# A helical minibinder on the hydrophobic face of a SpoIIAA-like protein

A phenylalanine projects from the start of a helix in the target, a SpoIIAA-like protein from Desulfovibrionaceae, and both helices of a 71-residue minibinder close around it. Every complex described here is a computed model, and every outcome is a prediction rather than a measurement.

Target sequence: MIEMIEIAPKVLGLRINGKINEEDMEKMLSVCKAKMKDEERIAVYVEVEEIGGISFNALIEDLKFALPNLKRFSKKAVVSDIKWHEPLIKVGDKLFPSIEVRHYNQDQRAEALKWVQE

Starting binder: HKIIFSSEQEAVLYDIGLEQVLPIMKSKLQFFGGDASEEMEKEFERNVEKNKDEVKELAQLFMEVIKDALQ

Modelled complex:
Amino acid sequence: MIEMIEIAPKVLGLRINGKINEEDMEKMLSVCKAKMKDEERIAVYVEVEEIGGISFNALIEDLKFALPNLKRFSKKAVVSDIKWHEPLIKVGDKLFPSIEVRHYNQDQRAEALKWVQE
Amino acid sequence: HKIIFSSEQEAVLYDIGLEQVLPIMKSKLQFFGGDASEEMEKEFERNVEKNKDEVKELAQLFMEVIKDALQ
Repeated sequence: MIEMIEIAPKVLGLRINGKINEEDMEKMLSVCKAKMKDEERIAVYVEVEEIGGISFNALIEDLKFALPNLKRFSKKAVVSDIKWHEPLIKVGDKLFPSIEVRHYNQDQRAEALKWVQE
Repeated sequence: HKIIFSSEQEAVLYDIGLEQVLPIMKSKLQFFGGDASEEMEKEFERNVEKNKDEVKELAQLFMEVIKDALQ
């Protein structure tokens, strides 16, 4: 499930709590597109409470949107206590250098929120 | 704007795009699922085959992004 978090007009805020399905992805992308109407570049804030997988169709939707729009994203903060997330994020950094991606633990949430709004 | 390539050139570009997109997809599956088991790999392979037209589209999109970045 994806919950939208209101942070700022230039920030797409998400909370992940369990499995992500197509409906979750469509909702997130709808909000993202709406913000992009008024903002040339946006930051992303992702807070991971619990993982539960992602449906293959949701993954397809995510990448079909993200790949043509990579330059529309400036920053991504990932707030997660899951140990495997930091190394996976570092791999992604090498593939898409136009987006600065940082990992934070849950106790660093305030730091992540400050950074995405800078 | 699409760049027009010969059928051989398109096959090579597709193979390159596929080689890049599939690891990205697996990385996201691991990120959200936390599982790198042999069973997850088999399920991934089944889904790629079931959705091969969509995966082909992603490979082509990735190659368009790379071509733009090299400009």

That phenylalanine, target F56, is surrounded by binder M25, F44, N47, V48, N51 and V55. Near the end of the binder's first helix, F31 and F32 reach toward the target's strands, while the second helix runs past target I60, K64 and L67. Each step makes one swap in the parent, meaning the best design so far, and is judged against it.

## The rim of the F56 site and the connecting loop

Step 1 makes N47E in the second helix, where the asparagine rests against target F56. The predicted effect is neutral, and the parent stays. Glutamate keeps the contact, so this position seems able to accept a charge.

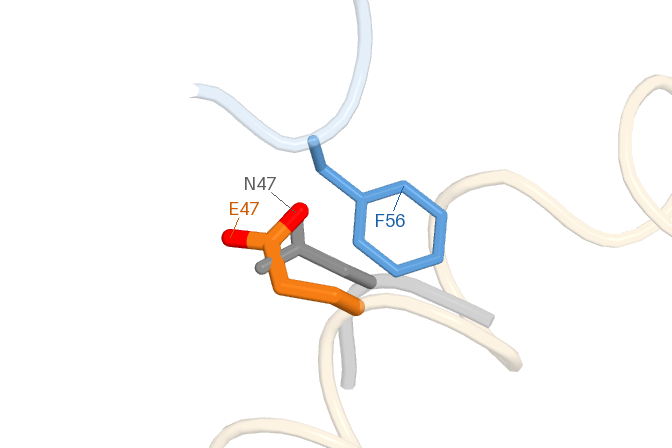
N47E beside target F56, with the old side chain in gray, the new one in orange and target residues in blue. The close-ups each come from a single predicted structure, whose polar contacts are dashed; the discussion ignores those that don't recur across predictions.

Step 2, D35P, replaces a residue in the binder's connecting loop that has no lasting contact with the target. The variant is predicted to bind better and becomes the parent. Proline makes no steady contact here either; elsewhere, binder V65 meets target F96 and binder I24 leaves target L95. Proline may stiffen the loop in a useful shape, but the contacts do not establish a cause.

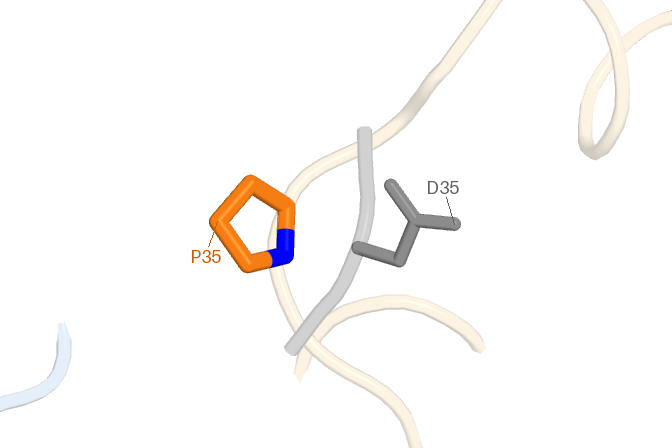
D35P, with no target residue close enough to be drawn.

Step 3 tries N47E on the new parent, in which the asparagine still touches target F56. The two designs are about level by the score, so N47 remains. Glutamate holds the same contact, while binder F31 trades target W84 for V48 at no apparent cost.

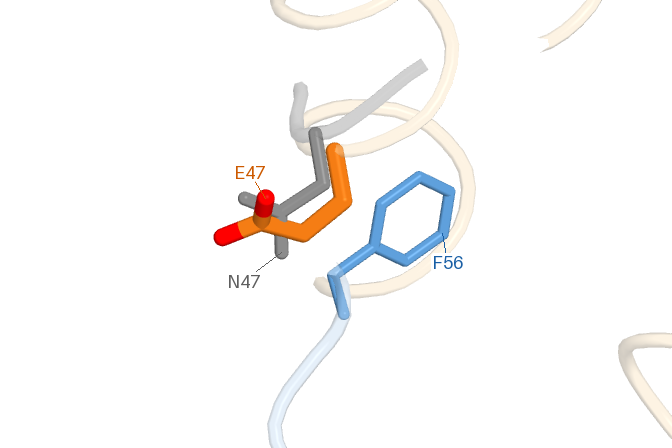
N47E next to target F56.

In step 4, G34N adds a side chain to a loop glycine that grazes target I51. The predicted effect is negative, and glycine is retained. Asparagine only brushes target W84, and binder F31 shifts much as it does in step 3, so the contacts explain little. The turn may need a backbone shape that glycine adopts more easily.

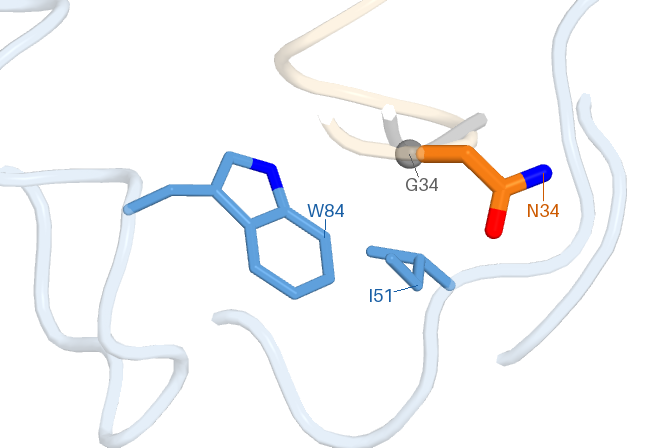
G34N with target I51 and W84.

## Along the second helix

Step 5 is L58R, at a leucine lying against target L63 and K64. The swap is predicted to be severely damaging and is dropped. The binder can no longer be placed reliably, so there are no new contacts to interpret. A long, charged side chain probably fits poorly where leucine is sheltered between the helices.

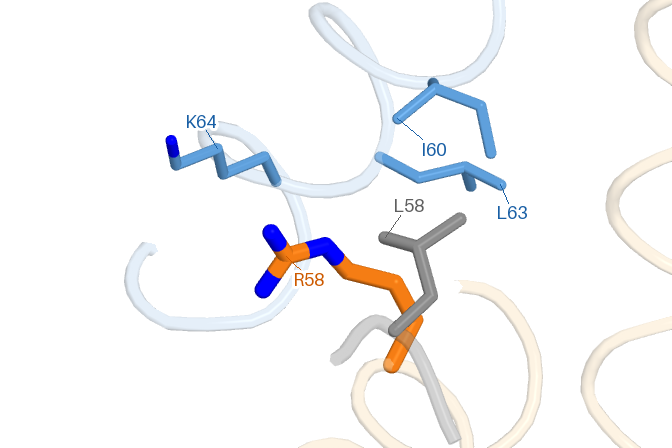
L58R among target I60, L63 and K64.

Step 6, E54D, shortens an acidic side chain that only skims target I60 and K64. The result is superior by the score and is carried forward. Aspartate settles against both residues and forms a salt bridge with K64, suggesting that the shorter chain places its charge better. Contacts also shift along the first helix, where binder I24 regains target L95 and F96.

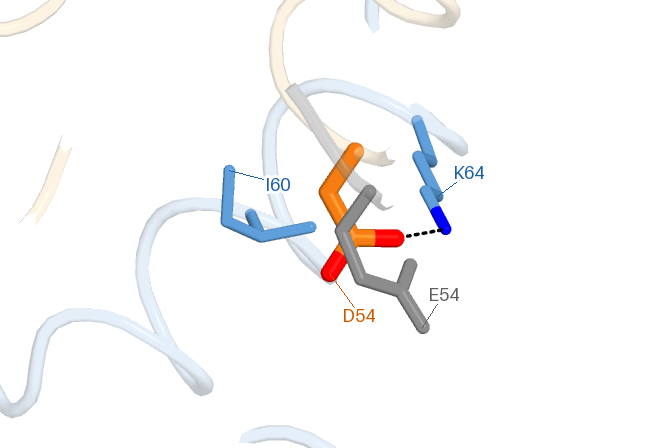
E54D with target I60 and K64.

Step 7 makes D68A near the binder's C-terminus, at an aspartate with no consistent target partner. Predicted binding is essentially unchanged, and the parent stands. Alanine also stays out of contact, which fits a position outside the working interface.

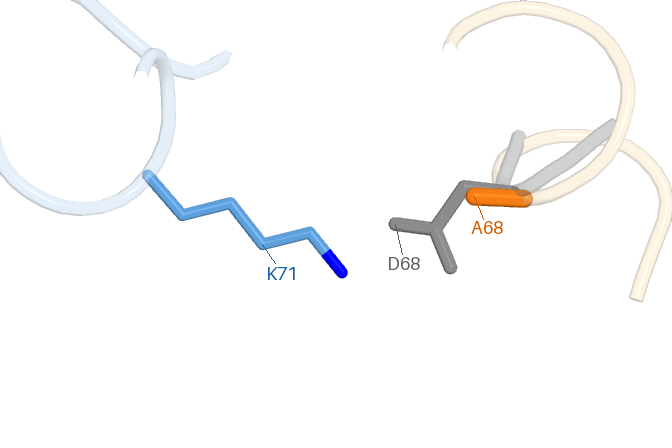
D68A with target K71.

Step 8 returns to the asparagine beside target F56 with N47H. Histidine is predicted to be tolerated but offers no gain and is not kept. Its ring touches F56 too, apparently doing no more than the amide does.

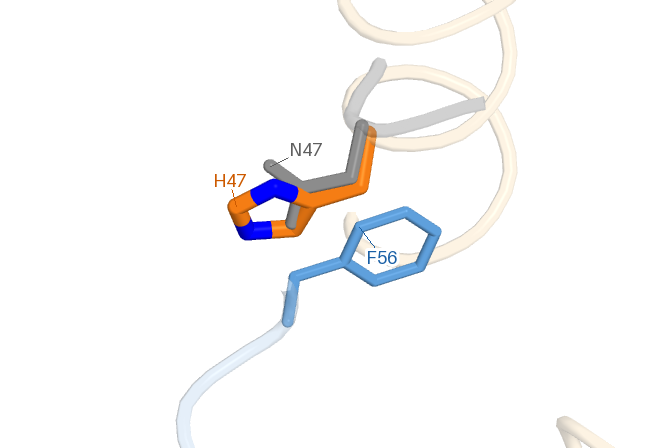
N47H alongside target F56.

## The first helix and the surroundings of F56

In step 9, Q30M replaces a first-helix glutamine in marginal contact with target W84 and L88. The predicted effect is negligible, so glutamine stays. Methionine sits more firmly on L88, but the contact may be too exposed to add much.

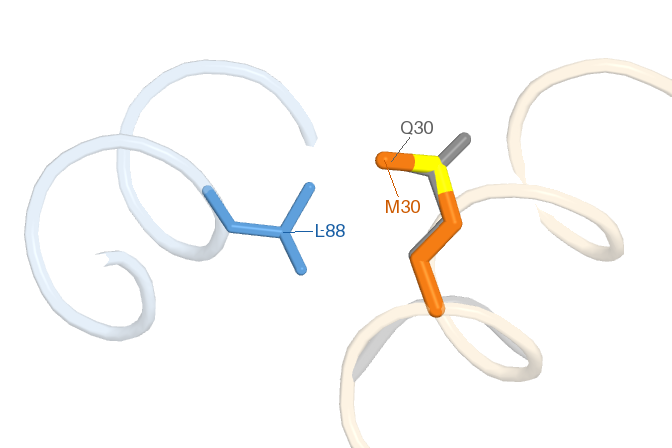
Q30M near target L88.

Step 10, N51Y, enlarges a second-helix residue that borders target F56. The variant is predicted to bind about as well as the parent and is set aside. Tyrosine extends the contact to target N57 and I60, so a wider footprint alone does not guarantee an advantage.

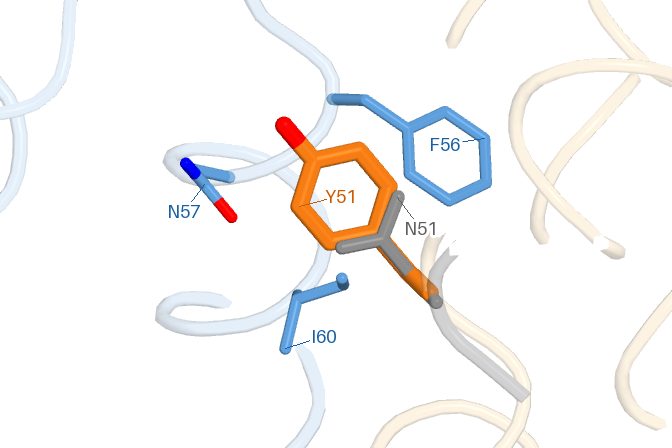
N51Y with target F56, N57 and I60.

Step 11 is F32Y. This binder phenylalanine nestles among target I16, I20, G53 and I54, and its backbone hydrogen-bonds to that of target G52 and G53. The swap is neutral by the score and is not adopted. Tyrosine preserves all these interactions, suggesting that the hydroxyl has room but no useful role.

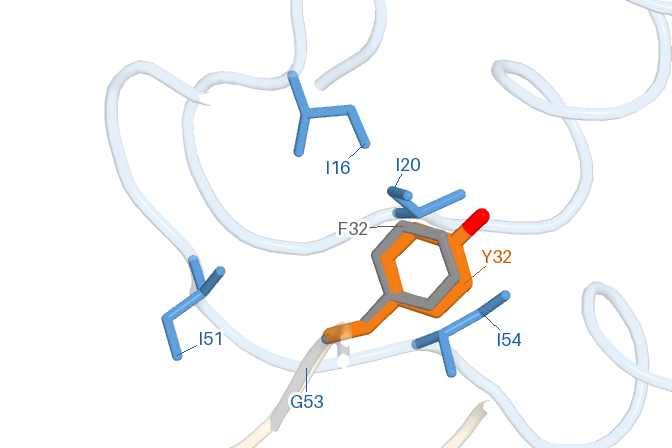
F32Y among target I16, I20, I51, G53 and I54.

Step 12 makes D15E earlier in the first helix, where aspartate does not engage the target. No real change in binding is predicted, and D15 remains. The longer glutamate finds no partner either.

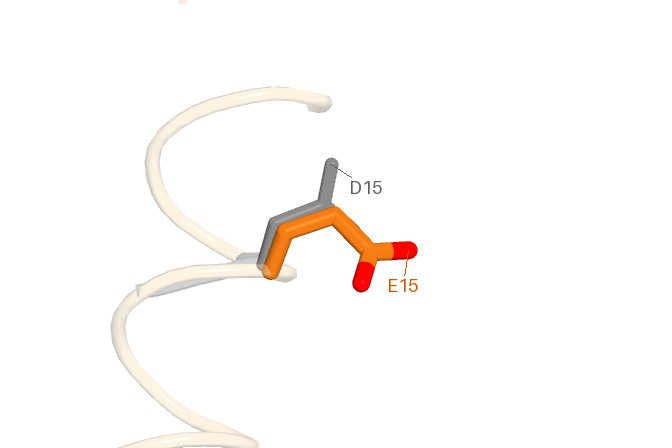
D15E, with no target residue near enough to show.

## Across the target's helical face

Step 13, F62R, replaces a second-helix ring that leans on target L67 and F96. The swap is predicted to be advantageous and joins the parent. Arginine gives up those contacts and hydrogen-bonds to the backbone of target L95, while binder V65 loses touch with target L67. The likely gain is a well-placed donor for an available carbonyl at the edge of the hydrophobic patch.

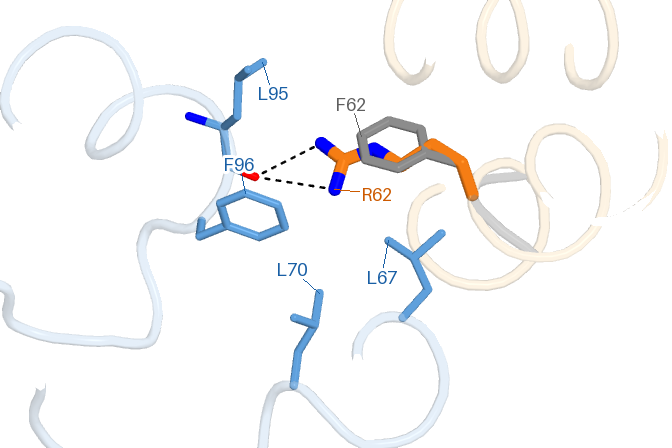
F62R with target L67, L70, L95 and F96.

Step 14 makes K28Q in the first helix. The lysine lies across target L59 and L63 and forms a salt bridge with target D62, but also sits near the like charge of target K76. The predicted effect is neutral, and lysine stays. Glutamine retains only the L59 contact, so relief from repulsion may offset the lost interactions.

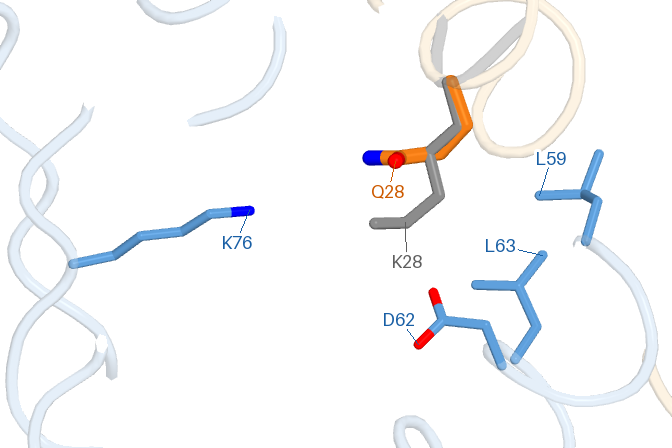
K28Q with target L59, D62, L63 and K76.

Step 15 repeats Q30M, now in a parent whose glutamine already rests on target L88. It is again predicted to be tolerated without benefit and is left out. Methionine simply reproduces that contact.

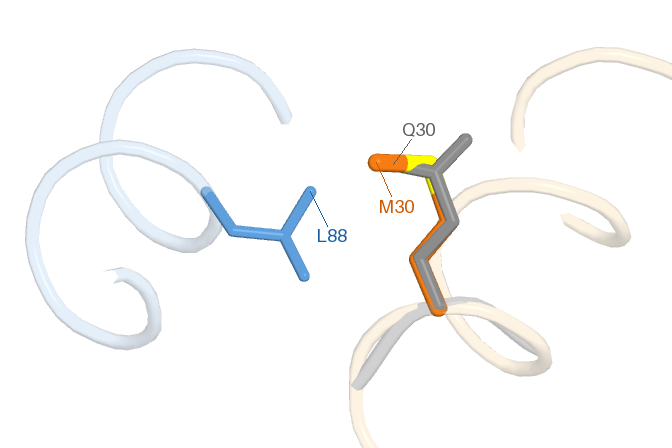
Q30M beside target L88.

In step 16, N47Q lengthens the amide touching target F56. The variant is about equal by the score, leaving the parent in place. Glutamine keeps the contact and binder N51 picks up target I60. As with glutamate and histidine, the exact chemistry at position 47 seems to matter little.

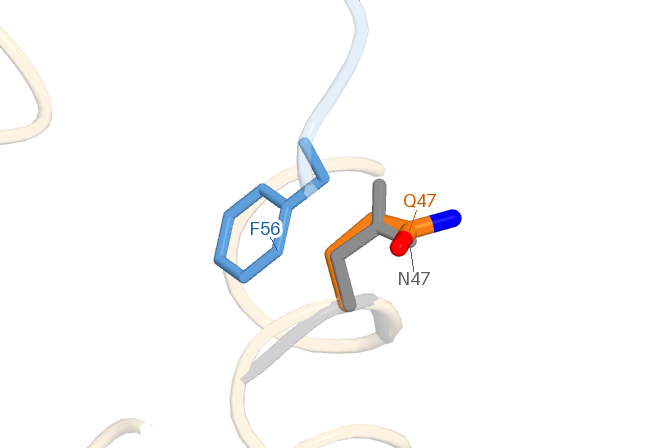
N47Q next to target F56.

Step 17 is L61R, at a second-helix leucine seated against target K64, L67 and P68. The variant is predicted to bind worse and is discarded. Arginine stays on K64 and hydrogen-bonds to its backbone but loses L67 and P68. Binder R62 also loses its bond to target L95, and binder V65 leaves target L70. The new bond apparently cannot repay these losses.

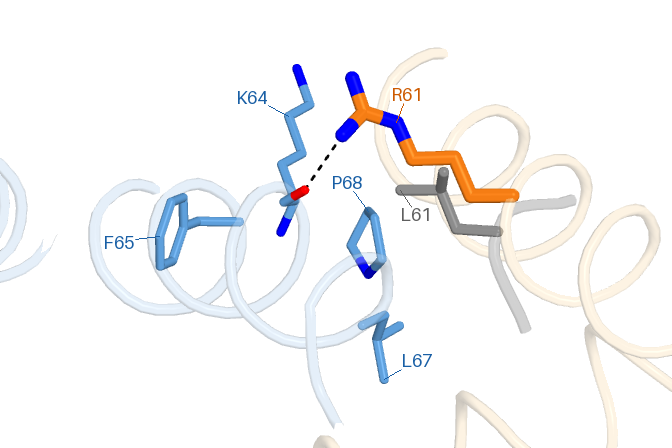
L61R with target K64, F65, L67 and P68.

Step 18, L61E, puts an acid in place of the same leucine against target K64, L67 and P68. The predicted effect is strongly negative, and leucine is kept. Glutamate hardly reaches K64 despite the opposite charge. Binder L58 loses target I60, and binder F32 loses its backbone bond to target G52. Since both charges do harm, this position probably depends on leucine's nonpolar fit.

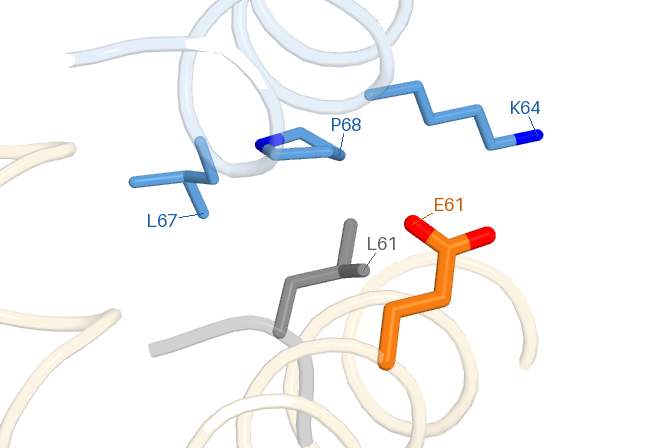
L61E with target K64, L67 and P68.

## The interface as a whole

The best design is D35P/E54D/F62R, which is predicted to bind far better than the start. Its interface is modelled with confidence, and in this complex binder P35 rests against target W84.

Final binder: HKIIFSSEQEAVLYDIGLEQVLPIMKSKLQFFGGPASEEMEKEFERNVEKNKDDVKELAQLRMEVIKDALQ

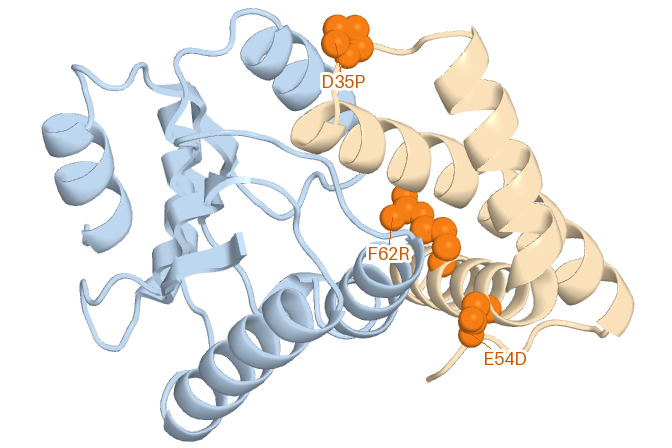
The final complex, with the target in pale blue, the binder in pale orange and the side chains of D35P/E54D/F62R as orange spheres.

The predictions favor a hydrophobic center with well-placed polar groups at its edges. Binder F31 and F32 supply rings to the target's strands and loop, along with backbone hydrogen bonds. Binder I24, M25, L29, F44 and V55 cover the surface around target F56, L59 and L63. Of these binder positions only 32 is varied, so the case for the others rests on modelled contacts. Along the second helix, the preferred pattern is leucine at 58 and 61, a short acid at 54 facing target K64, and arginine at 62 reaching the backbone of target L95. The loop does best with glycine at 34 and proline at 35.

Binder positions 15, 28, 30, 47, 51 and 68 accept the swaps tried without predicted gain, and 32 takes either phenylalanine or tyrosine. The predictions argue against asparagine in place of G34 and, above all, against charged side chains at 58 or 61.